Review of a helical minibinder design against the DnrO protein

The site on DnrO protein, from Alphaproteobacteria, poses a mixed chemical problem. It is built mostly from helices, and its surface puts greasy patches of valine, leucine, isoleucine and alanine right beside acidic side chains, with a few basic ones at one end. A binder has to bury something against the greasy parts without leaving charges unanswered or setting like against like. The starting point was a 94-residue helical minibinder. All structures and outcomes described here were computed by a prediction model, and none has been confirmed by experiment.

Target sequence: MTALALCLVLGQPALAAGPHAHEGPTATTRPQLDHGKKWPTDDVLRRGMNDISLAMRQSLGPIHSNVFTSARYEALAARIQAQVDDVVGNCKLPEQADQQLHLVLEQIIDGAARMKSGTGRDEGAIKIVRALAQYGEYFDHAGWQPLKH

Starting binder sequence: NDDDDDLDDRRREEIRRFLRKLFEKRKNLLSPEMRERFEFYIEDFFERIDDIIIEEAYMRFKYLVFRIAKHLPKELRADIKREFRREMRRIKRQ

A model of the two together, with the target as the first chain:
């Protein structure tokens, strides 16, 4: 007899970014600062993010009061999508800042899609509010005002 | 019910096929660094596309196509966006 009893090695869940318990969405869901400093922004990015923030600011009250209709969620999602399209097409950031902006914009489009889809619309709005908070924390945007609540 | 899920799975496969074809056709026009980054972004999307709702998949799909187009020669951008819009209409038709 061969006693190949056990080769079960416990050594290496190296890429343990595995299934659920330790599955951050990707390896990094949170932006990083540029050596302790916020990333630069340009006029296109600032204008687009300001409009997204304004759109959310105008909508959160009715959303929280549960009187925001499905038609209004769809219009909000479309407005936000249009601003993301404009930022993506026209902003000019250094490549590292662009990589960091990707993390924020990805969350914003996920939230907009959720708002448009009819399932978890309010969860979509919350995701966008959180992404805008991350934007203000990591990007140098003069005059940025965090959304209240 | 199951028919809607099968349709959405078909749409996810159409998205994978189009995005893969678009990128492979044009990746040599990207800098090596941008090529590597978009390979990562696309692979990440393909790993997640089965776990997100179809509307989220559509928006991520558009986002990635438009980002790729931004990094390609200006002359190709309108054509790529037109190809994308045509494909999106085809995918959404039943």
């Amino acid at each position: 007899m061969t006693a190949l009893a056990l080769c079960l090695v416990l050594g290496q869940p190296a890429l343990a970014a595995g299934p659920h318990a330790h599955e951050g969405p990707t390896a990094t869901t949170r932006p990083q600062l540029d050596h302790g400093k916020k990333w630069p922004t340009d006029d296109v990015l600032r204008r687009g993010m300001n409009d997204i923030s304004l759109a959310m600011r105008q909508s959160l009250g009715p959303i929280h009061s549960n009187v925001f209709t499905s038609a209004r969620y769809e219009a909000l999602a479309a407005r936000i999508q249009a601003q993301v399209d404009d930022v993506v097409g026209n902003c000019k950031l250094p490549e590292q800042a662009d990589q960091q902006l990707h993390l924020v914009l990805e969350q914003i489009i996920d939230g907009a899609a959720r708002m448009k889809s009819g399932t978890g619309r309010d969860e979509g709005a919350i995701k966008i509010v959180r992404a805008l908070a991350q934007y203000g924390e990591y990007f140098d945007h003069a005059g940025w005002q965090p959304l209240k609540h | 019910n199951d028919d809607d899920d099968d349709l959405d799975d078909r749409r996810r496969e159409e998205i994978r096929r189009f995005l893969r074809k678009l990128f492979e056709k044009r990746k040599n026009l990207l800098s090596p660094e941008m090529r590597e980054r978009f390979e990562f972004y696309i692979e990440d999307f393909f790993e997640r596309i089965d776990d997100i709702i179809i509307e989220e998949a559509y928006m991520r799909f558009k986002y990635l196509v438009f980002r790729i187009a931004k990094h390609l020669p200006k002359e190709l951008r309108a054509d790529i966006k037109r190809e994308f819009r045509r494909e999106m209409r085809r995918i959404k038709r039943q």

In the starting model, helix 3 of the binder did most of the work. Its Y63 lay against the target's V88, H102, L105 and I109, and M59 covered the target's Q81, A112 and A113. Around them sat charged pairs: binder K62 with target D85, R60 with E106 and D110, R67 with D98, and E55 with K116. K70 hydrogen-bonded to the target's backbone at V88 and C91. Helix 2 of the binder added lighter contacts through M34, R37 and Y41. Two binder acids sat near target acids, D44 by E106 and E56 by D110. This design was the first template, the version each new substitution was judged against.

The first round tested Y41A. Y41, on helix 2 of the binder, rested against the target's H102, and alanine cut that aromatic side chain back to a stub. The modelled interface held level with the template, which was kept unchanged. A41 made no lasting contact with the target, and the binder's pose moved. The lost contact was apparently not essential, though the shift makes this a blurred comparison.

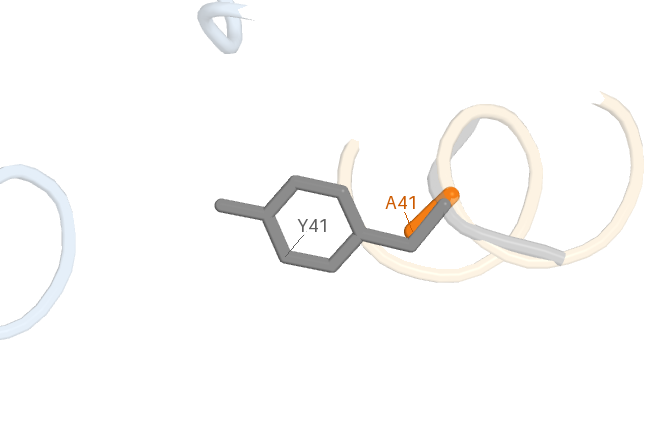
Close-up of Y41A, with the old side chain gray and the new one orange; target residues would be blue, but none is close enough to be drawn. These views use one predicted model apiece and draw its polar contacts as dashes; some don't hold up in repeat predictions, and the text doesn't count them.

The second round moved to helix 3 with K62H. K62 paired its positive charge with the target's D85. The substitution outperformed the template in silico by a plain margin and became the new template. H62 hydrogen-bonded to the target's Q81 and D85 and lay against D85, where the binder's F66 now also made contact. On helix 2, M34 lost its contact with the target's E95 and R37 its hydrogen bond to Q99. A likely reason is that histidine's polar ring could serve both Q81 and D85, where lysine had engaged only the acid.

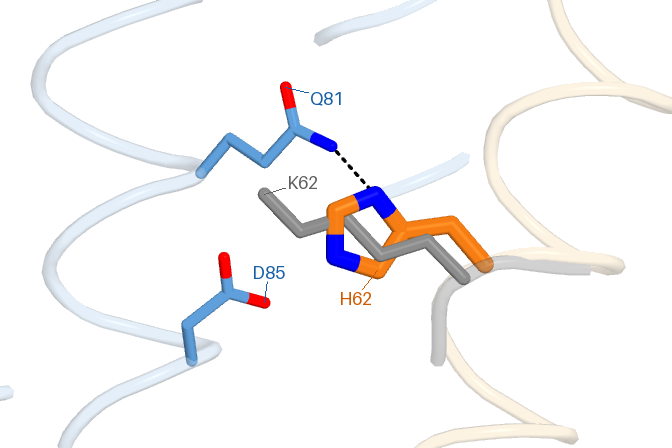
Close-up of K62H beside the target's Q81 and D85.

Next came E55M, near the start of helix 3. In the current template E55 made only marginal contact with the target's A113, and its earlier salt bridge to K116 was no longer present. With methionine the modelled interface improved plainly, and the substitution was carried forward. M55 lay against the target's A113 and K116, while the neighboring M59 of the binder picked up I109. The probable gain is that a nonpolar side chain suits the alanine better than a charged one.

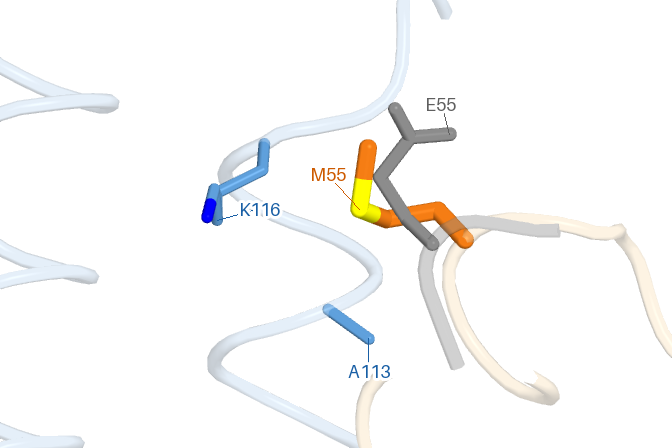
Close-up of E55M beside the target's A113 and K116.

The fourth round returned to helix 2 with D44E, which kept the negative charge and lengthened the side chain. D44 had been only at the fringe of the target's P25. The change is expected to leave affinity about where it was, so the template stood. E44 came near the target's E106, an acid facing an acid. That should not help, but any penalty was too small to show.

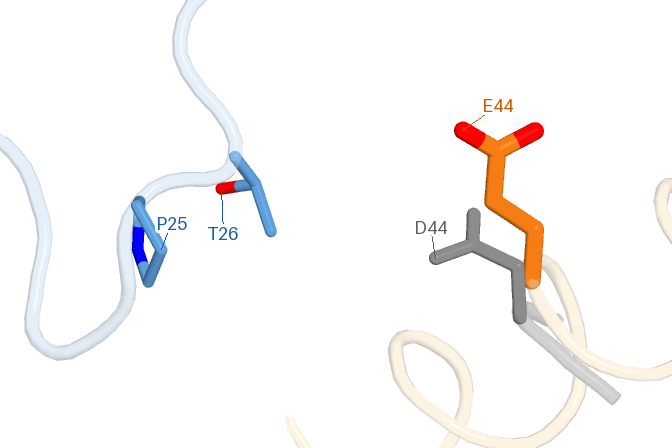
Close-up of D44E beside the target's P25 and T26.

Round five tested Y63R at the middle of helix 3. Y63 was the binder's most connected residue: it lay against the target's V84, V88, H102, L105, E106 and I109, and hydrogen-bonded to H102 through both that residue's side chain and its backbone. Arginine underperformed the template in silico by a wide margin and was dropped. The model no longer settled on a trustworthy placement of the binder, so there are no new contacts to interpret. The likely trouble is the loss of an aromatic side chain from a largely greasy pocket.

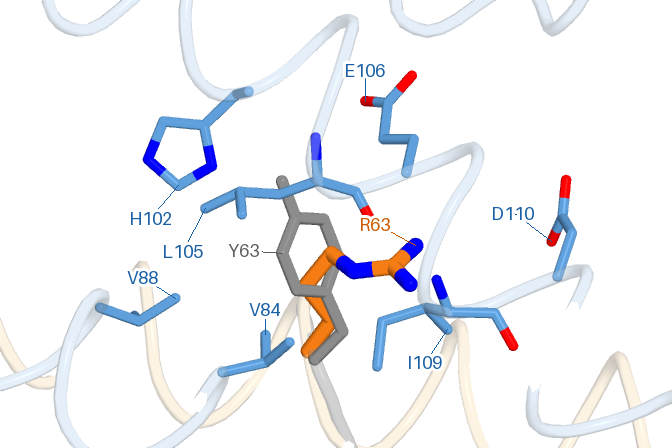
Close-up of Y63R, laid onto the earlier design's pose, beside the target's V84, V88, H102, L105, E106, I109 and D110.

The same position was tried again with Y63Q, which replaced the same set of contacts with a side chain that is polar but uncharged. Here too the predicted interface deteriorated severely, and the template was retained. Once more the model gave no dependable pose. Since glutamine brings no charge, the arginine result probably did not come from charge alone; what both variants lack is the aromatic ring.

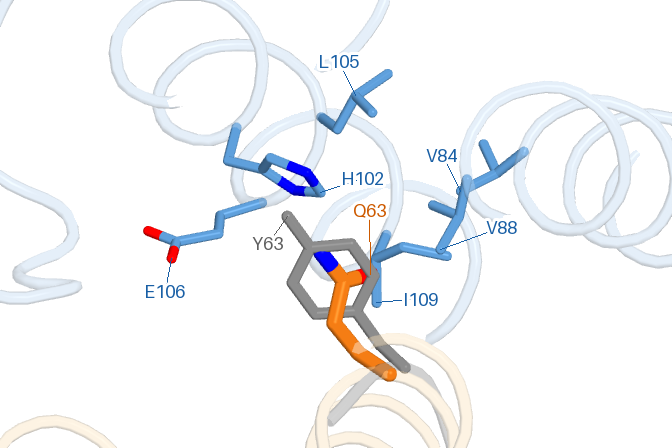
Close-up of Y63Q, laid onto the earlier design's pose, beside the target's V84, V88, H102, L105, E106 and I109.

E36T followed, on helix 2, where E36 had no lasting contact with the target. Swapping the acid for a small polar side chain made no real difference to the predicted interface, and the template did not change. T36 found no lasting contact either, which fits a position that carries little of the modelled binding.

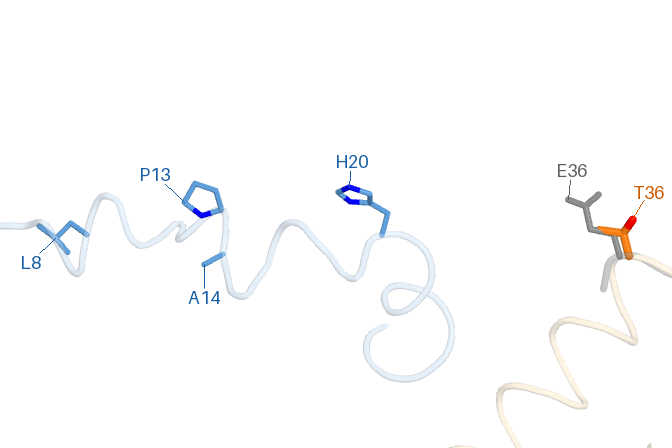
Close-up of E36T, with the target's L8, P13, A14 and H20 nearby.

The eighth round went back to position 44 with D44M, exchanging the acid at the fringe of the target's P25 for a nonpolar side chain. It ran even with the template, which remained in place. M44 made no steady contact, although the binder's I53 now lay against the target's R114. An acid, a longer acid and a nonpolar residue had all given similar predictions here, so this spot seems tolerant.

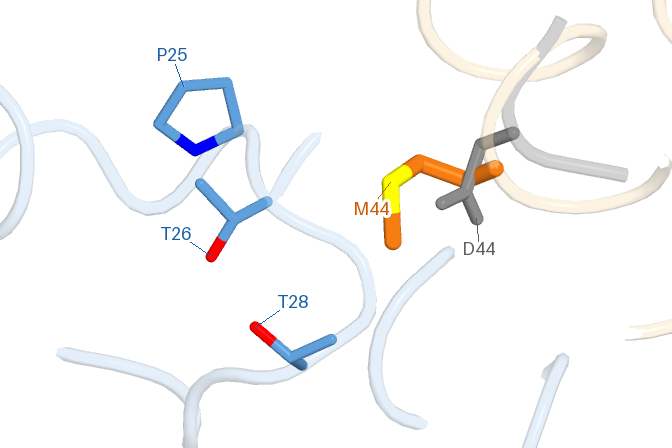
Close-up of D44M beside the target's P25, T26 and T28.

Then I53R was tried in the loop before helix 3. I53 made slight contact with the target's R114 and S117. Affinity is predicted to be essentially unchanged, and the substitution was not kept. R53 was busy all the same: it lay against the target's R114 and hydrogen-bonded to T119, through both the side chain and the backbone of that residue. It also set one positive charge close to another at R114, which may have offset the new hydrogen bonds.

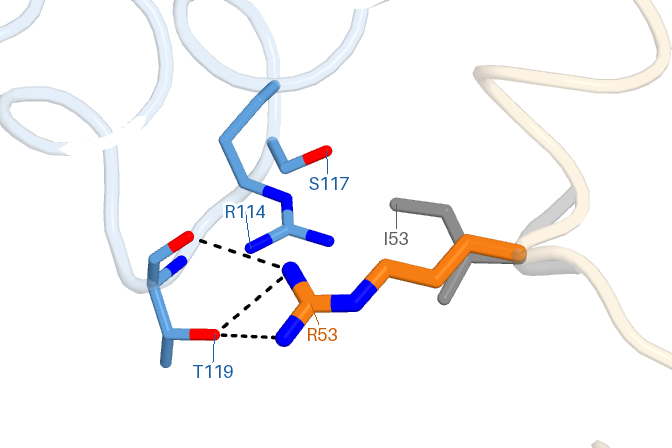
Close-up of I53R beside the target's R114, S117 and T119.

Round ten was R67E, a charge reversal on helix 3. R67 hydrogen-bonded to the target's H102, lay against it, and formed a salt bridge with E106. Glutamate is expected to reduce affinity sharply, and the template was left as it was. No reliable pose remained to examine. The simplest inference is that a negative charge was placed where the target already offers an acid, turning an attraction into a repulsion.

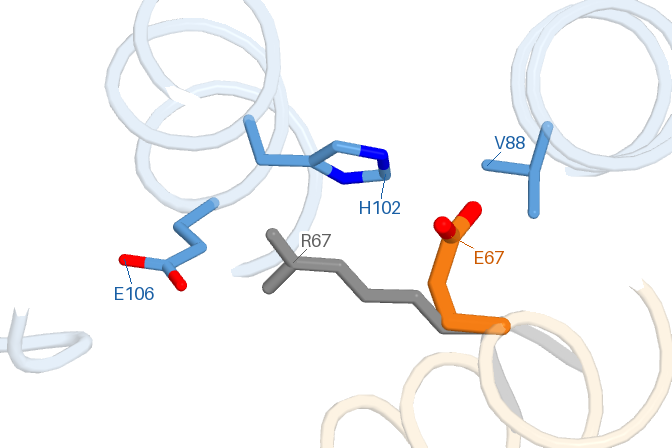
Close-up of R67E, laid onto the earlier design's pose, beside the target's V88, H102 and E106.

R48K came next, on helix 2, at a residue with no lasting contact with the target. This conservative swap kept the positive charge. The computed result matched the template closely, and nothing was carried forward. K48 also made no steady contact, while the binder's I53 again lay against the target's R114. With the charge preserved and no contact to lose, little change is unsurprising.

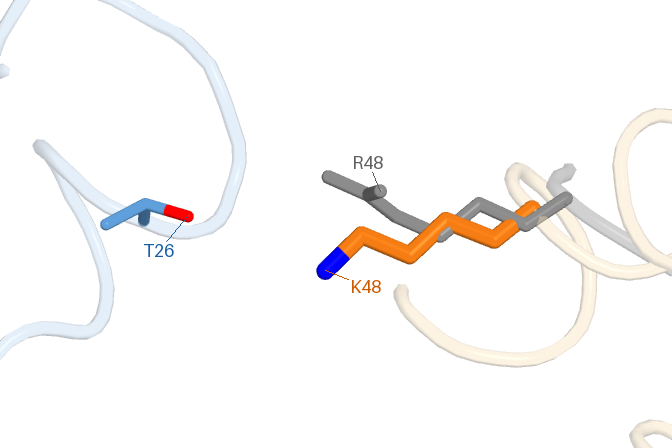
Close-up of R48K, with the target's T26 nearby.

Position 62 was then revisited with H62R, starting from the histidine that hydrogen-bonded to the target's Q81 and D85. In the model, arginine performed on a par with histidine, and H62 stayed in the template. R62 formed a salt bridge with the target's D85 and lay against Q81. It reached the same two residues by a different mix of contacts, so a positive side chain appears to be a workable alternative here.

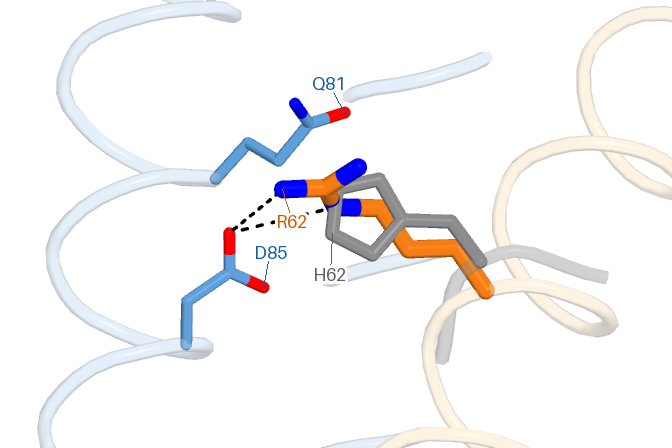
Close-up of H62R beside the target's Q81 and D85.

E36S tested another small polar residue at the contact-free position on helix 2. The modelled interface was again no better and no worse in any meaningful way, and the template carried on as before. S36 came just within reach of the target's V9, too weak a contact to expect much from.

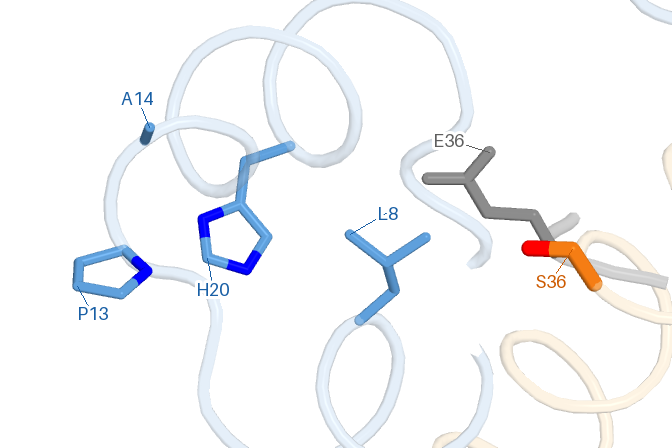
Close-up of E36S, with the target's L8, P13, A14 and H20 nearby.

H62L then put a purely nonpolar side chain where H62 had hydrogen-bonded to the target's Q81 and D85. The substitution is predicted to be heavily damaging, and it was rejected. The model lost any convincing placement of the binder. Leucine can neither hydrogen-bond through its side chain nor answer the charge on D85, which probably explains why it failed where lysine, histidine and arginine had all given a usable interface.

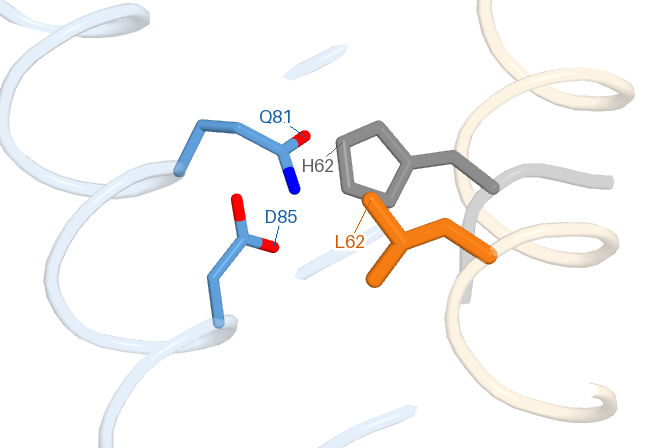
Close-up of H62L beside the target's Q81 and D85.

The fifteenth round, R48Y, placed a bulky aromatic at the helix 2 position where R48 had touched nothing. In silico it fell far below the template, which was retained. Y48 did gain contacts, lying against the target's G24 and P25. Elsewhere, however, the binder's R60 lost its contact with the target's E106, and Y63 lost its hydrogen bond to the backbone of H102. The new contacts may have come at the expense of the core, though these losses alone may not account for so large a drop.

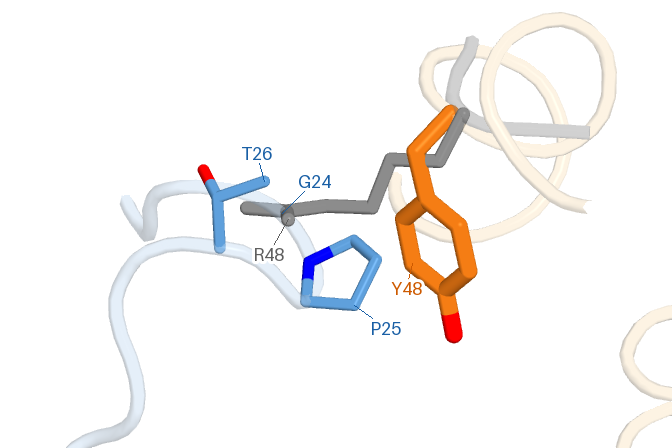
Close-up of R48Y beside the target's G24, P25 and T26.

K70S, near the far end of helix 3, shortened a side chain that hydrogen-bonded to the target's backbone at V88 and C91 and lay against G89. The prediction came out roughly level, and K70 was kept. S70 still hydrogen-bonded to the backbone of V88, but the pose shifted: Y41 regained the target's H102, R67 moved from H102 to V88, and Y63 lost some of its contacts. With so much moving at once, the level result cannot be assigned to serine itself.

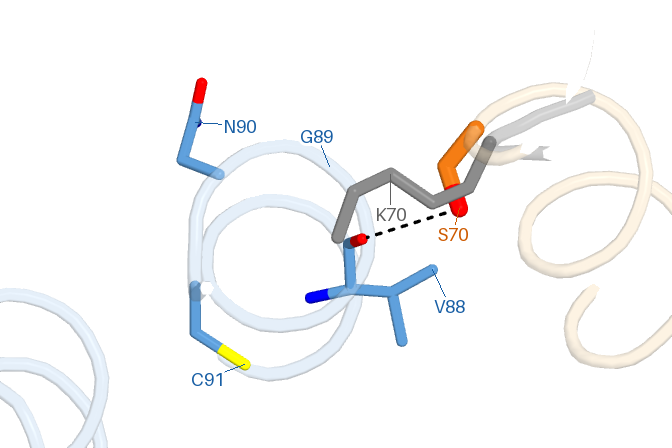
Close-up of K70S beside the target's V88, G89, N90 and C91.

F66D exchanged an aromatic on helix 3 for an acid. F66 had lain against the target's D85. The modelled interface worsened drastically, and the substitution was discarded. D66 sat close to D85, acid against acid, and the binder's H62 lost its contacts with D85 while Y63 lost its hydrogen bond to the backbone of H102. Repulsion between the two acids is the likeliest cause, with the loss of the aromatic ring a possible contributor.

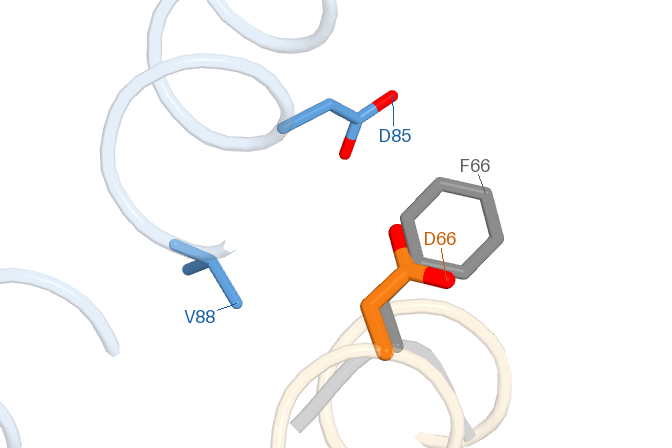
Close-up of F66D beside the target's D85 and V88.

M59Y was tried at the center of the contact face, where M59 lay against the target's Q81, I109, A112 and A113. Tyrosine is expected to enhance affinity by a clear step, and it entered the template. Y59 kept Q81, A112 and A113, gave up I109 and added K116. Nearby, the binder's I53 and E56 both reached the target's R114, and M55 reached S117. The larger aromatic surface probably helped, but the neighbors' gains may have contributed as well.

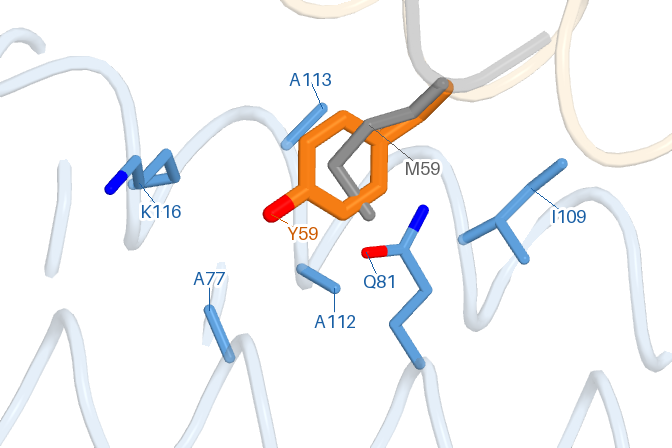
Close-up of M59Y beside the target's A77, Q81, I109, A112, A113 and K116.

The best design overall was therefore the starting binder carrying K62H, E55M and M59Y. It outperformed the starting design in silico by a large margin, with a confidently predicted interface.

Final binder sequence: NDDDDDLDDRRREEIRRFLRKLFEKRKNLLSPEMRERFEFYIEDFFERIDDIIIMEAYYRFHYLVFRIAKHLPKELRADIKREFRREMRRIKRQ

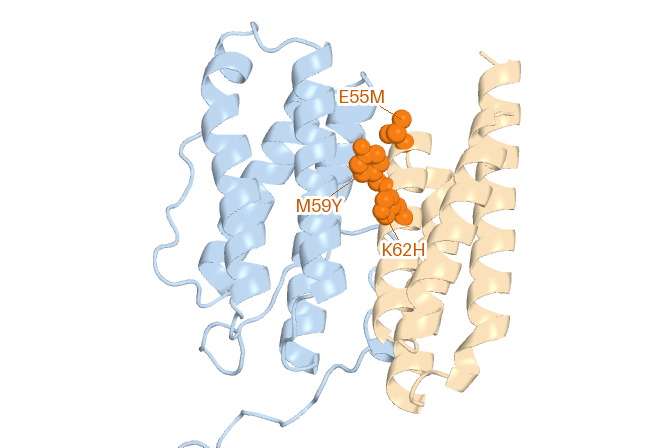
The whole final complex, with the target in pale blue, the binder in pale orange, and the side chains that differ from the start as orange spheres.

The predictions favor a binder that concentrates on helix 3. At position 63 they favor tyrosine, set among the target's V84, V88, H102, L105 and I109; both polar replacements without a ring failed badly. At position 59 a tyrosine over the target's Q81, A112, A113 and K116 was preferred to methionine, and at 55 methionine was preferred to glutamate beside A113 and K116.

Around that core, the target's acids set the terms. Position 62 needs a side chain that can answer Q81 and D85: histidine was predicted to be better than lysine and about equal to arginine, while leucine was ruled out. Position 67 favors arginine near H102 and E106 over glutamate, and 66 favors phenylalanine over aspartate beside D85. Only one replacement was tried at each of these two, so other choices remain open. R60 was never varied, but its salt bridges to the target's E106 and D110 in the final model make it a sensible residue to keep.

Elsewhere there is more freedom. Positions 36 and 44 accepted every change tried with little predicted effect, and 53 accepted arginine. Y41 and K70 each tolerated a smaller side chain, but the pose shifted both times, so their roles are less certain. Position 48 accepted lysine but not tyrosine, a warning that extra contacts at the edge do not guarantee a better interface. Above all, the predictions advise against placing new acids beside the target's D85 and E106 on helix 3, or removing the aromatic ring at 63.